The target is gluconate 2-dehydrogenase subunit 3 from Arhodomonas aquaeolei.

Target sequence: MGLSRRELLVGLAWVALPLPMARVRAASPDIRRTLGAYVDTLLPADDFTPGASDLGVHEEVLAGHLGQGMPEALLRKGCRWLDHQAGGDFSRLTDGQRHRVVAWMAQANGSRGPRVFYDYVRRRAVTLYYAHPESWAGSPLTHTPQPRGYIDELMALEHGDV

The starting binder is an antibody Fv, numbered sequentially along each chain: VH: QVQLVQSEAEVKKPGSSVKVSCKASGGFPLVSRDSWVRQAPGQGLEWMGGIRPLLEKTNYAQKFQGRVTITADKSTSTAYMELSSLRSEDTAVYYCAREDLPEDDNFAEAIEYWGQGTLVTVSS VL: DIQMTQSPSSLSASVGDRVTITCRASQSIDDYLNWYQQKPGKAPKLLIYAASGLHSGVPSRFSGSGSGTDFTLTISSLQPEDFATYYCQQHLGSPLTFGQGTKVEIK

A model of the two together, with the target as the first chain:
Amino acid sequence: MGLSRRELLVGLAWVALPLPMARVRAASPDIRRTLGAYVDTLLPADDFTPGASDLGVHEEVLAGHLGQGMPEALLRKGCRWLDHQAGGDFSRLTDGQRHRVVAWMAQANGSRGPRVFYDYVRRRAVTLYYAHPESWAGSPLTHTPQPRGYIDELMALEHGDV
Amino acid sequence: QVQLVQSEAEVKKPGSSVKVSCKASGGFPLVSRDSWVRQAPGQGLEWMGGIRPLLEKTNYAQKFQGRVTITADKSTSTAYMELSSLRSEDTAVYYCAREDLPEDDNFAEAIEYWGQGTLVTVSS
Amino acid sequence: DIQMTQSPSSLSASVGDRVTITCRASQSIDDYLNWYQQKPGKAPKLLIYAASGLHSGVPSRFSGSGSGTDFTLTISSLQPEDFATYYCQQHLGSPLTFGQGTKVEIK
């Protein structure tokens, strides 16, 4: 059974069963590594700003959804799928290879897992990244509505295939 | 509906090589993996390796590393598996297989499509 | 490599019987477990993905269950077209590995 974006957002109600507390608290090192490389593909470092993983954005995405069964499962399964594309470790792909995977995910049919993962992580990563002062270093404005249209800019990068 | 059509059966001498083709009707996969699975007579299924054409990334089972080469030609929608240094125990049916995400599944890849199989017989 | 062990290796059953085939992984594979059906002289056919997902076009008498290391394929009421060999297959990691197969024969 596939996981729909709507099912994820509605928040699946778990029956009141005992949950392993250690399992709720921790994400595996592989998930953290892979999600870090993924968010860096969305929000790479440049001359003025760090990459998203340098700011811990991937850790914030993981931590923000602990105890939410479906969002945590989406992140875990999506990161494993990314590693499978790479033959084991998504972070060891070249920048161009990672870009091609993410660009394909952005254009996948809307209810399929890679698209749901893309939409979910992009929304959260962009919000978290630009909440960090380091992301707007060199900008004189801190409260201007996104002057460059960052979502449109990210989509352009994903379609540009560097 | 994807169809995978493989090249004809072959008889080979020990020490030679075989190259089996697999043409995809209905389009070549961009992100799916085209894999090769063999089955010796009366035996089970054995995954050999695969290629993801969009990434130009290959993966081989360790048992076949050094003897197998898997390639793809996007312009003809055709994948190839070449096995060298053939031995009698390489006699098998060789299937091309396409790993993809079944409908409405979030991330569970499976071998959704199989070619008809190519019998390769290695005998002296 | 992740070893997959099926049980039984073969069984005889009559049309209408409930048939159960088990598969055990040598390590946890979560729900990354697929089931295939193969008839003589034919390529395998996907039945179940993700331990319990029914592939499109597969009759509802087929079901899968389990997670971690222990998995089950069930045919609730065996039909004449179900006499075949069944394989489980893990998709957690490379190399992909299959169980040895379970042949379901006419009693």

The structures and the outcomes described here are all computed, from predicted complexes scored at the binding interface, and none of them is a laboratory measurement.

## Heavy L101→T and F107→W, light Y49→W

The first candidate changes two residues in heavy CDR-H3, L101→T and F107→W, and one in the light framework, Y49→W. It is expected to be a much weaker binder than the starting design, which remains the baseline. Heavy L101 packs on the target's W81 and P114; T101 keeps only its backbone hydrogen bond to R112. W107 holds all of F107's contacts and adds L74, while light residue 49 has no steady contact before or after. Light H91 and L92 also lose backbone hydrogen bonds to the target's R80. Threonine is smaller and more polar than leucine, which may explain part of the drop, but the mutations were not separated.

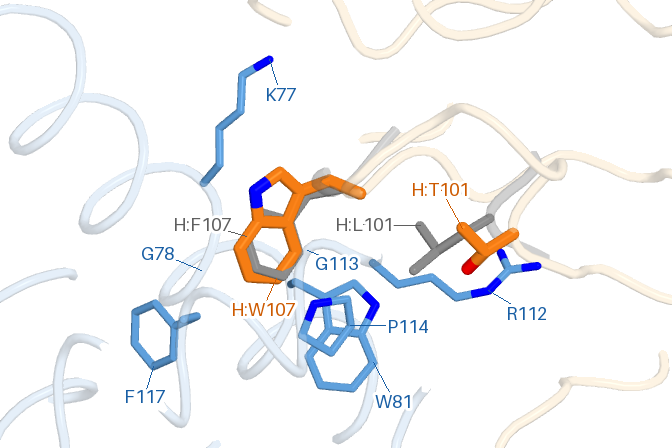
Heavy L101→T and F107→W, with old side chains in gray, new ones in orange, and target residues including W81, R112 and P114 in blue. Only one of the repeated predictions is pictured each time, with dashes for its possible hydrogen bonds; only those that persist from model to model count as bonds in the text.

## Heavy D100→V, light G93→S and S94→A

This candidate combines heavy D100→V in CDR-H3 with light G93→S and S94→A in CDR-L3. It ranks higher than the baseline by the model and becomes the new baseline. The contacts do not readily explain why. D100 had a salt bridge with the target's R112, and V100 touches nothing steadily. Light S93 and A94 sit at the edge, with at most a slight contact to H84. Elsewhere, heavy R52 now packs on H84 and heavy L54 on W104, while heavy V31 loses its packing on W81 and W104. One possible reason is that R112 still has an acidic partner, heavy E103.

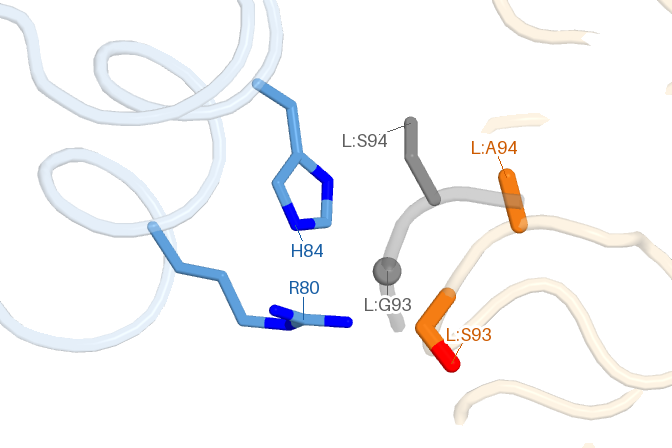
Light G93→S and S94→A, shown near target residues R80 and H84.

## Heavy V31→D

Here a single mutation, V31→D, falls in heavy CDR-H1. The candidate is predicted to destabilize the complex badly, and the baseline stays. V31 only grazes the target's W104, whereas D31 packs against it. Nearby, though, heavy L101 loses its packing on W81 and heavy R52 loses its packing on H84. The likely problem is a negative charge placed against a large aromatic ring, with no salt bridge formed in return.

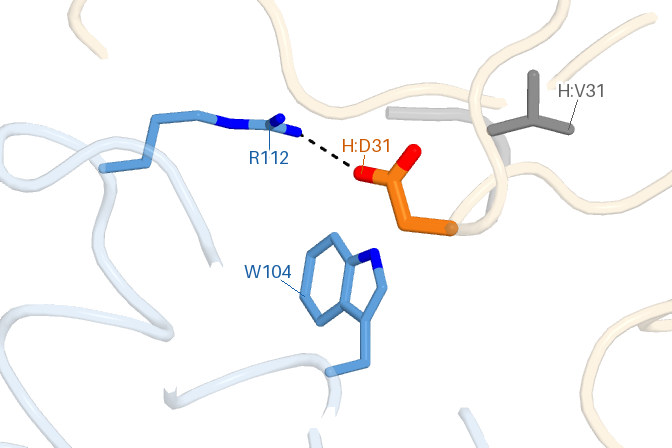
Heavy V31→D, with the old binder laid onto the new pose and target residues W104 and R112 drawn.

## Heavy E103→Y

The mutation E103→Y lies in heavy CDR-H3. The model places this candidate about level with the baseline, which is kept. E103 both packs on the target's R112 and forms a salt bridge with it; Y103 keeps the packing and gives up the charge pair. Heavy L101 meanwhile gains packing on W104, A108 and R112. A plausible reading is that an aromatic ring resting on arginine makes up for much of the lost salt bridge.

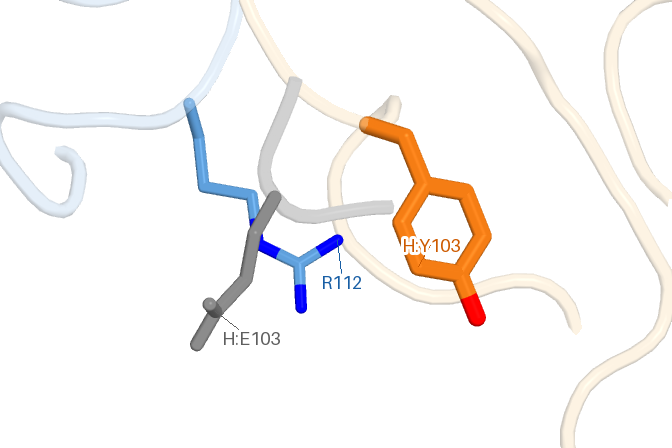
Heavy E103→Y beside target residue R112, with the old binder laid onto the new pose.

## Heavy L55→Q, N106→D and F107→R

Three heavy-chain mutations come together: L55→Q in CDR-H2, and N106→D and F107→R in CDR-H3. This candidate is far less likely to bind, by the model, and the baseline is unchanged. In the baseline, L55 packs on the target's L93, Q97 and V101, N106 lightly touches K77, and F107 packs on K77, G78, W81, G113, P114 and F117. The prediction settles on no dependable placement for the new version, so its contacts cannot be read. Swapping two greasy side chains for polar or charged ones probably hurts, and R107 would also bring positive charge towards K77.

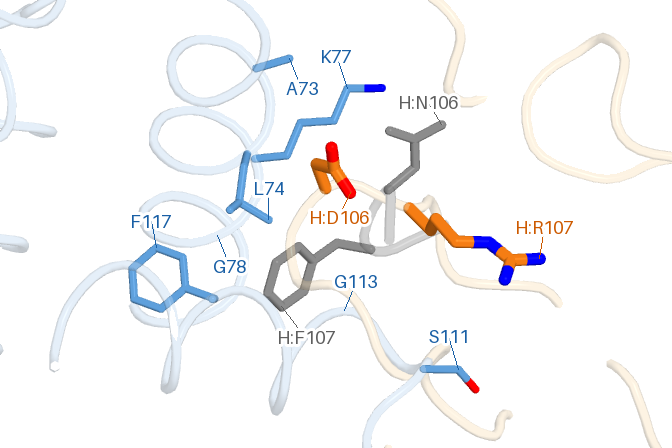
Heavy N106→D and F107→R, with the variant laid onto the earlier design's pose near target residues K77, G78, G113 and F117.

## Heavy L30→I and E103→D, light L92→A

This candidate carries L30→I in heavy CDR-H1, E103→D in heavy CDR-H3 and L92→A in light CDR-L3. It ranks much lower than the baseline, which stands. L30 packs on the target's W104, A108, R112 and P114, but I30 reaches only W104. D103 keeps the salt bridge with R112 without the packing, and light A92 merely grazes R80, where L92 packed. The shared theme may be lost side-chain bulk, though the three effects cannot be told apart.

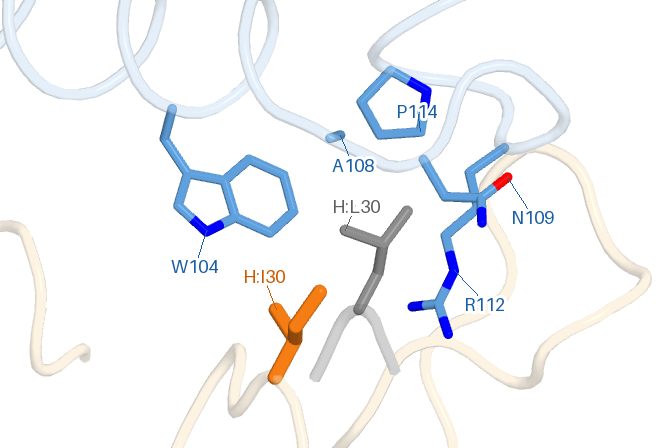
Heavy L30→I near target residues W104, A108, R112 and P114.

## Heavy P29→F, L30→F and E103→D

Two neighbours in heavy CDR-H1 change, P29→F and L30→F, along with E103→D in CDR-H3. The model expects a weaker binder, so the baseline holds. F29 makes no steady contact, and F30 packs only on the target's W104, missing the A108, R112 and P114 that L30 covers. D103 loses both the packing and the salt bridge with R112. Heavy R52 gains hydrogen bonds to Q85, which evidently do not compensate. The larger rings may simply fit less well here, but the blame could equally lie with D103.

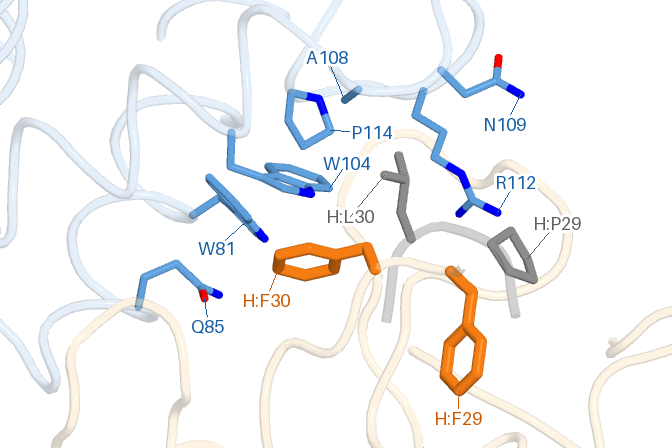
Heavy P29→F and L30→F, with target residues W104, A108, R112 and P114 among those drawn.

## Heavy L30→V, F107→Y and E109→A

The next candidate has L30→V in heavy CDR-H1 plus F107→Y and E109→A in CDR-H3. It is predicted to destabilize the complex severely; the baseline remains. The whole pose shifts. V30 packs only on the target's W104, and Y107 keeps W81 alone out of F107's broad set of contacts. A109 packs on H84 but cannot make the side-chain hydrogen bond to W81 that E109 makes. Lost greasy contact and lost polarity both offer plausible reasons, with no way to rank them.

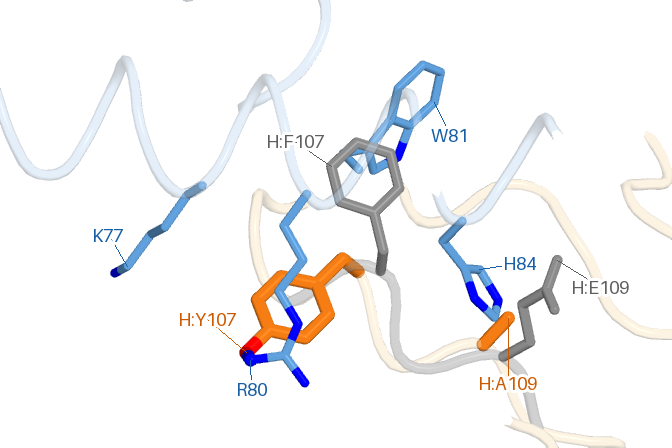
Heavy F107→Y and E109→A, with the old binder laid onto the new pose near target residues K77, R80, W81 and H84.

## Heavy N106→S

One mutation is made, N106→S in heavy CDR-H3. By the model this candidate is more likely to bind than the baseline, and it takes over as the baseline. The residue itself does little: N106 lightly touches the target's K77, and S106 lightly touches G113. The differences lie elsewhere. Heavy L30 now packs on R100 and V101 and heavy V31 on W81, while heavy L54 gives up V101 and W104. Serine's smaller size may let the loop settle differently, but the contacts do not prove it.

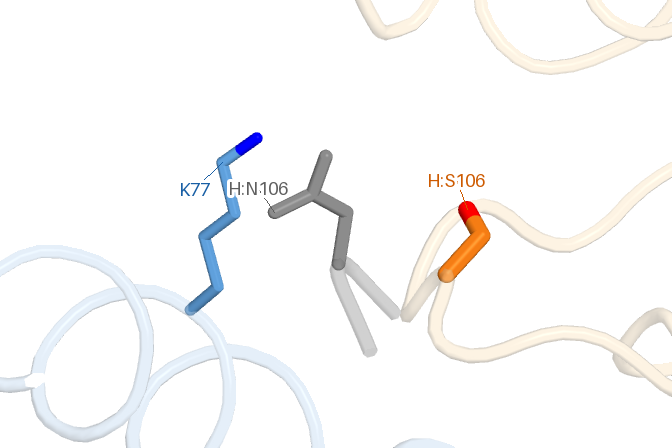
Heavy N106→S, shown with target residue K77.

## Heavy L54→V and E103→I, light D30→E

This candidate joins L54→V in heavy CDR-H2, E103→I in heavy CDR-H3 and D30→E in light CDR-L1. Its predicted binding is nearly indistinguishable from the baseline's, and it is not carried forward. V54 keeps the backbone hydrogen bond to the target's R100 and adds packing on V101 and W104. I103 loses the salt bridge with R112, while light E30 keeps the one with R76 and adds R80. The pose shifts, and heavy L30 and V31 lose contacts. Gains and losses may roughly cancel.

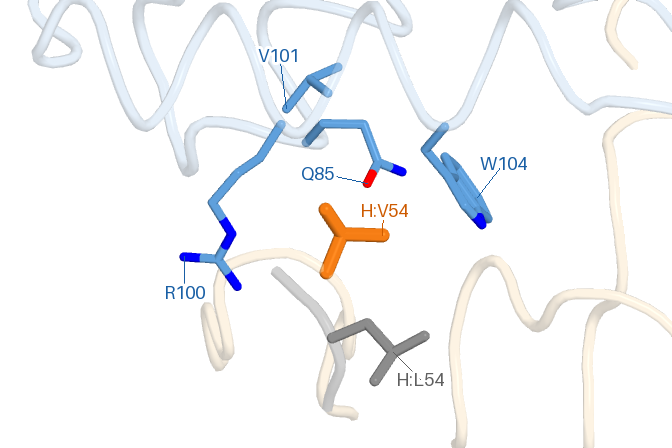
Heavy L54→V, with the old binder laid onto the new pose near target residues R100, V101 and W104.

## Heavy R52→N

R52→N, in heavy CDR-H2, is tested alone. The candidate is expected to be a weaker binder, and the baseline stays in place. R52 hydrogen-bonds to and packs on both H84 and Q85 of the target; N52 keeps only a hydrogen bond to Q85. Asparagine is much shorter than arginine, which probably accounts for the lost reach.

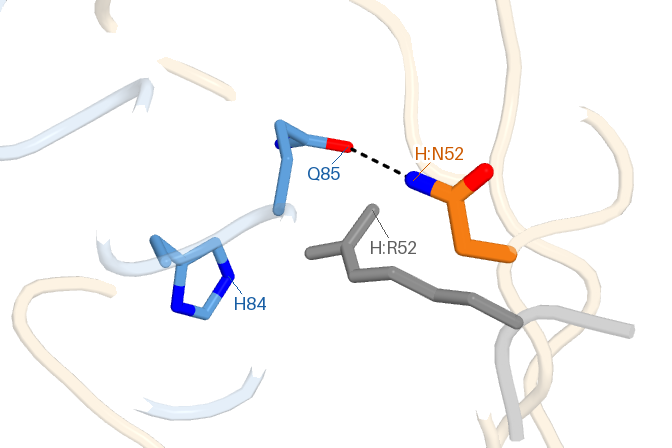
Heavy R52→N beside target residues H84 and Q85.

## Heavy R52→L, L55→F and L101→R

Two CDR-H2 mutations, R52→L and L55→F, are paired with L101→R in CDR-H3, all on the heavy chain. The model ranks this candidate far below the baseline, which is retained. R52 holds the target's H84 and Q85, L55 packs on Q85, Q97 and V101, and L101 packs on W81 and P114. No trustworthy pose emerges for the replacements. The bundle removes a polar anchor and puts a charge where a greasy side chain sat, a likely source of trouble.

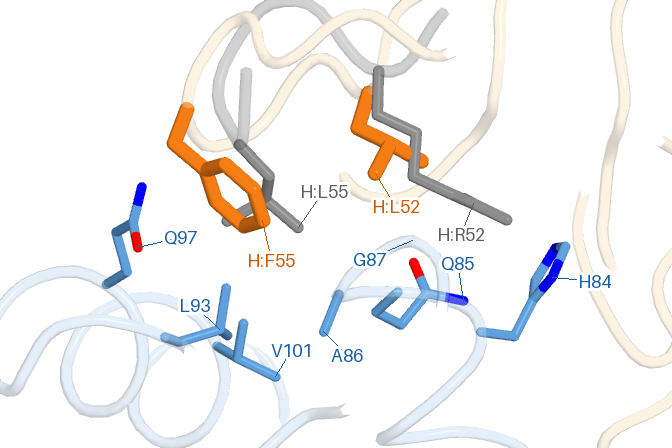
Heavy R52→L and L55→F, with target residues H84, Q85, Q97 and V101 among those drawn.

## Heavy K57→Y, N59→Q and D104→N

K57→Y and N59→Q sit in heavy CDR-H2, and D104→N in CDR-H3. The candidate ranks lower than the baseline, so nothing is carried forward. Y57 keeps K57's packing on the target's A86 and adds G87; Q59, like N59, only brushes G87. The clearer loss is at residue 104, where the backbone-to-backbone hydrogen bond with G113 disappears. Heavy L101 also stops packing on W81, and heavy E103 on R112. A disturbed CDR-H3 is the likeliest reading, though the mutations came together.

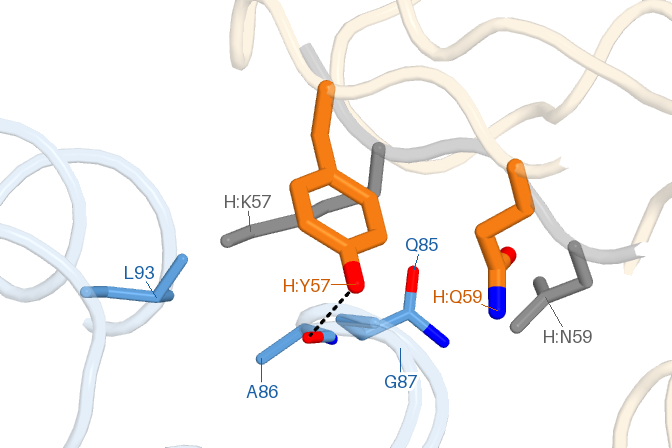
Heavy K57→Y and N59→Q near target residues Q85, A86, G87 and L93.

## Heavy R52→K, L101→V and S106→N

This heavy-chain candidate carries R52→K in CDR-H2, with L101→V and S106→N in CDR-H3, the last restoring an earlier residue. It is predicted to be a far weaker binder, leaving the baseline as it was. K52 still hydrogen-bonds to the backbone of the target's H84 and Q85 but no longer packs on them. V101 keeps P114 and loses W81, and N106 returns to a light touch on K77. The pose shifts too. Keeping the positive charge at 52 is evidently not enough to rescue this combination, perhaps because valine is smaller than leucine.

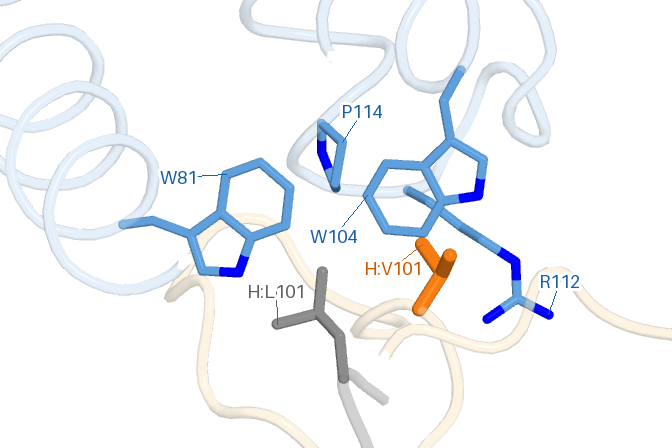
Heavy L101→V near target residues W81, W104, R112 and P114.

## Heavy R52→Q, L55→W and E109→A

R52→Q and L55→W in heavy CDR-H2 join E109→A in CDR-H3. The complex is predicted to be much less stable than the baseline, which is kept. R52 and E109 both hydrogen-bond to the target's H84 and Q85, E109 also bonds to W81, and L55 packs on Q85, Q97 and V101. The model finds no reliable pose for the new trio. Removing E109's charged group probably costs polar contacts, but the separate contributions stay unknown.

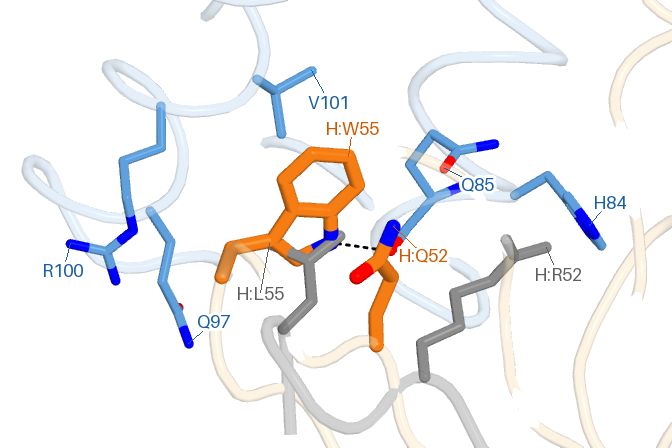
Heavy R52→Q and L55→W, with target residues H84, Q85, Q97 and V101 among those drawn.

## The overall best and what this target wants

The best design overall is the one carrying heavy D100→V and N106→S with light G93→S and S94→A, and it is predicted to bind far more strongly than the start: VH: QVQLVQSEAEVKKPGSSVKVSCKASGGFPLVSRDSWVRQAPGQGLEWMGGIRPLLEKTNYAQKFQGRVTITADKSTSTAYMELSSLRSEDTAVYYCAREVLPEDDSFAEAIEYWGQGTLVTVSS VL: DIQMTQSPSSLSASVGDRVTITCRASQSIDDYLNWYQQKPGKAPKLLIYAASGLHSGVPSRFSGSGSGTDFTLTISSLQPEDFATYYCQQHLSAPLTFGQGTKVEIK

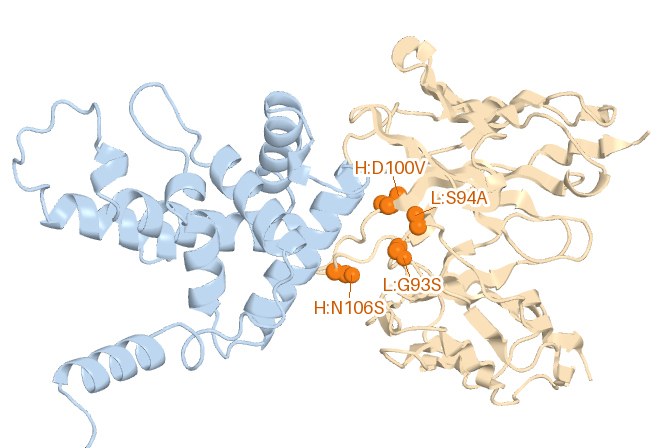
The whole final complex, with the target in pale blue, the binder in pale orange, and side chains that differ from the start as orange spheres.

The predictions favor a heavy chain that covers the target's W81, W104 and P114 with greasy side chains. F107 and L101 are central: every candidate that changed either one fell far behind, though always alongside other mutations. L55 shows the same pattern, and L30 lost ground as isoleucine, phenylalanine or valine, again only in combinations. At 31, a small greasy residue is favored over aspartate, a comparison made on its own.

Around that patch, polar anchors matter. R52 suits H84 and Q85: asparagine alone was worse, and leucine, lysine and glutamine all appeared in losing bundles. E109, which reaches W81, H84 and Q85, was replaced by alanine twice, both times in poor company. On the light chain, acids at 30 and 31 pair with the target's basic R76 and K77, and glutamate at 30 appeared in a candidate that held level.

Other positions look more forgiving. E103 can become tyrosine with little predicted change, so its salt bridge with R112 seems replaceable, although aspartate there appeared only in weaker candidates. Valine at 54 was tolerated within a bundle. Serine at 106 helped by itself, for reasons the contacts leave open.

What the model advises against, then, is a negative charge at 31, a shortened side chain at 52, and, more tentatively, polar or charged replacements for the greasy residues at 55, 101 and 107.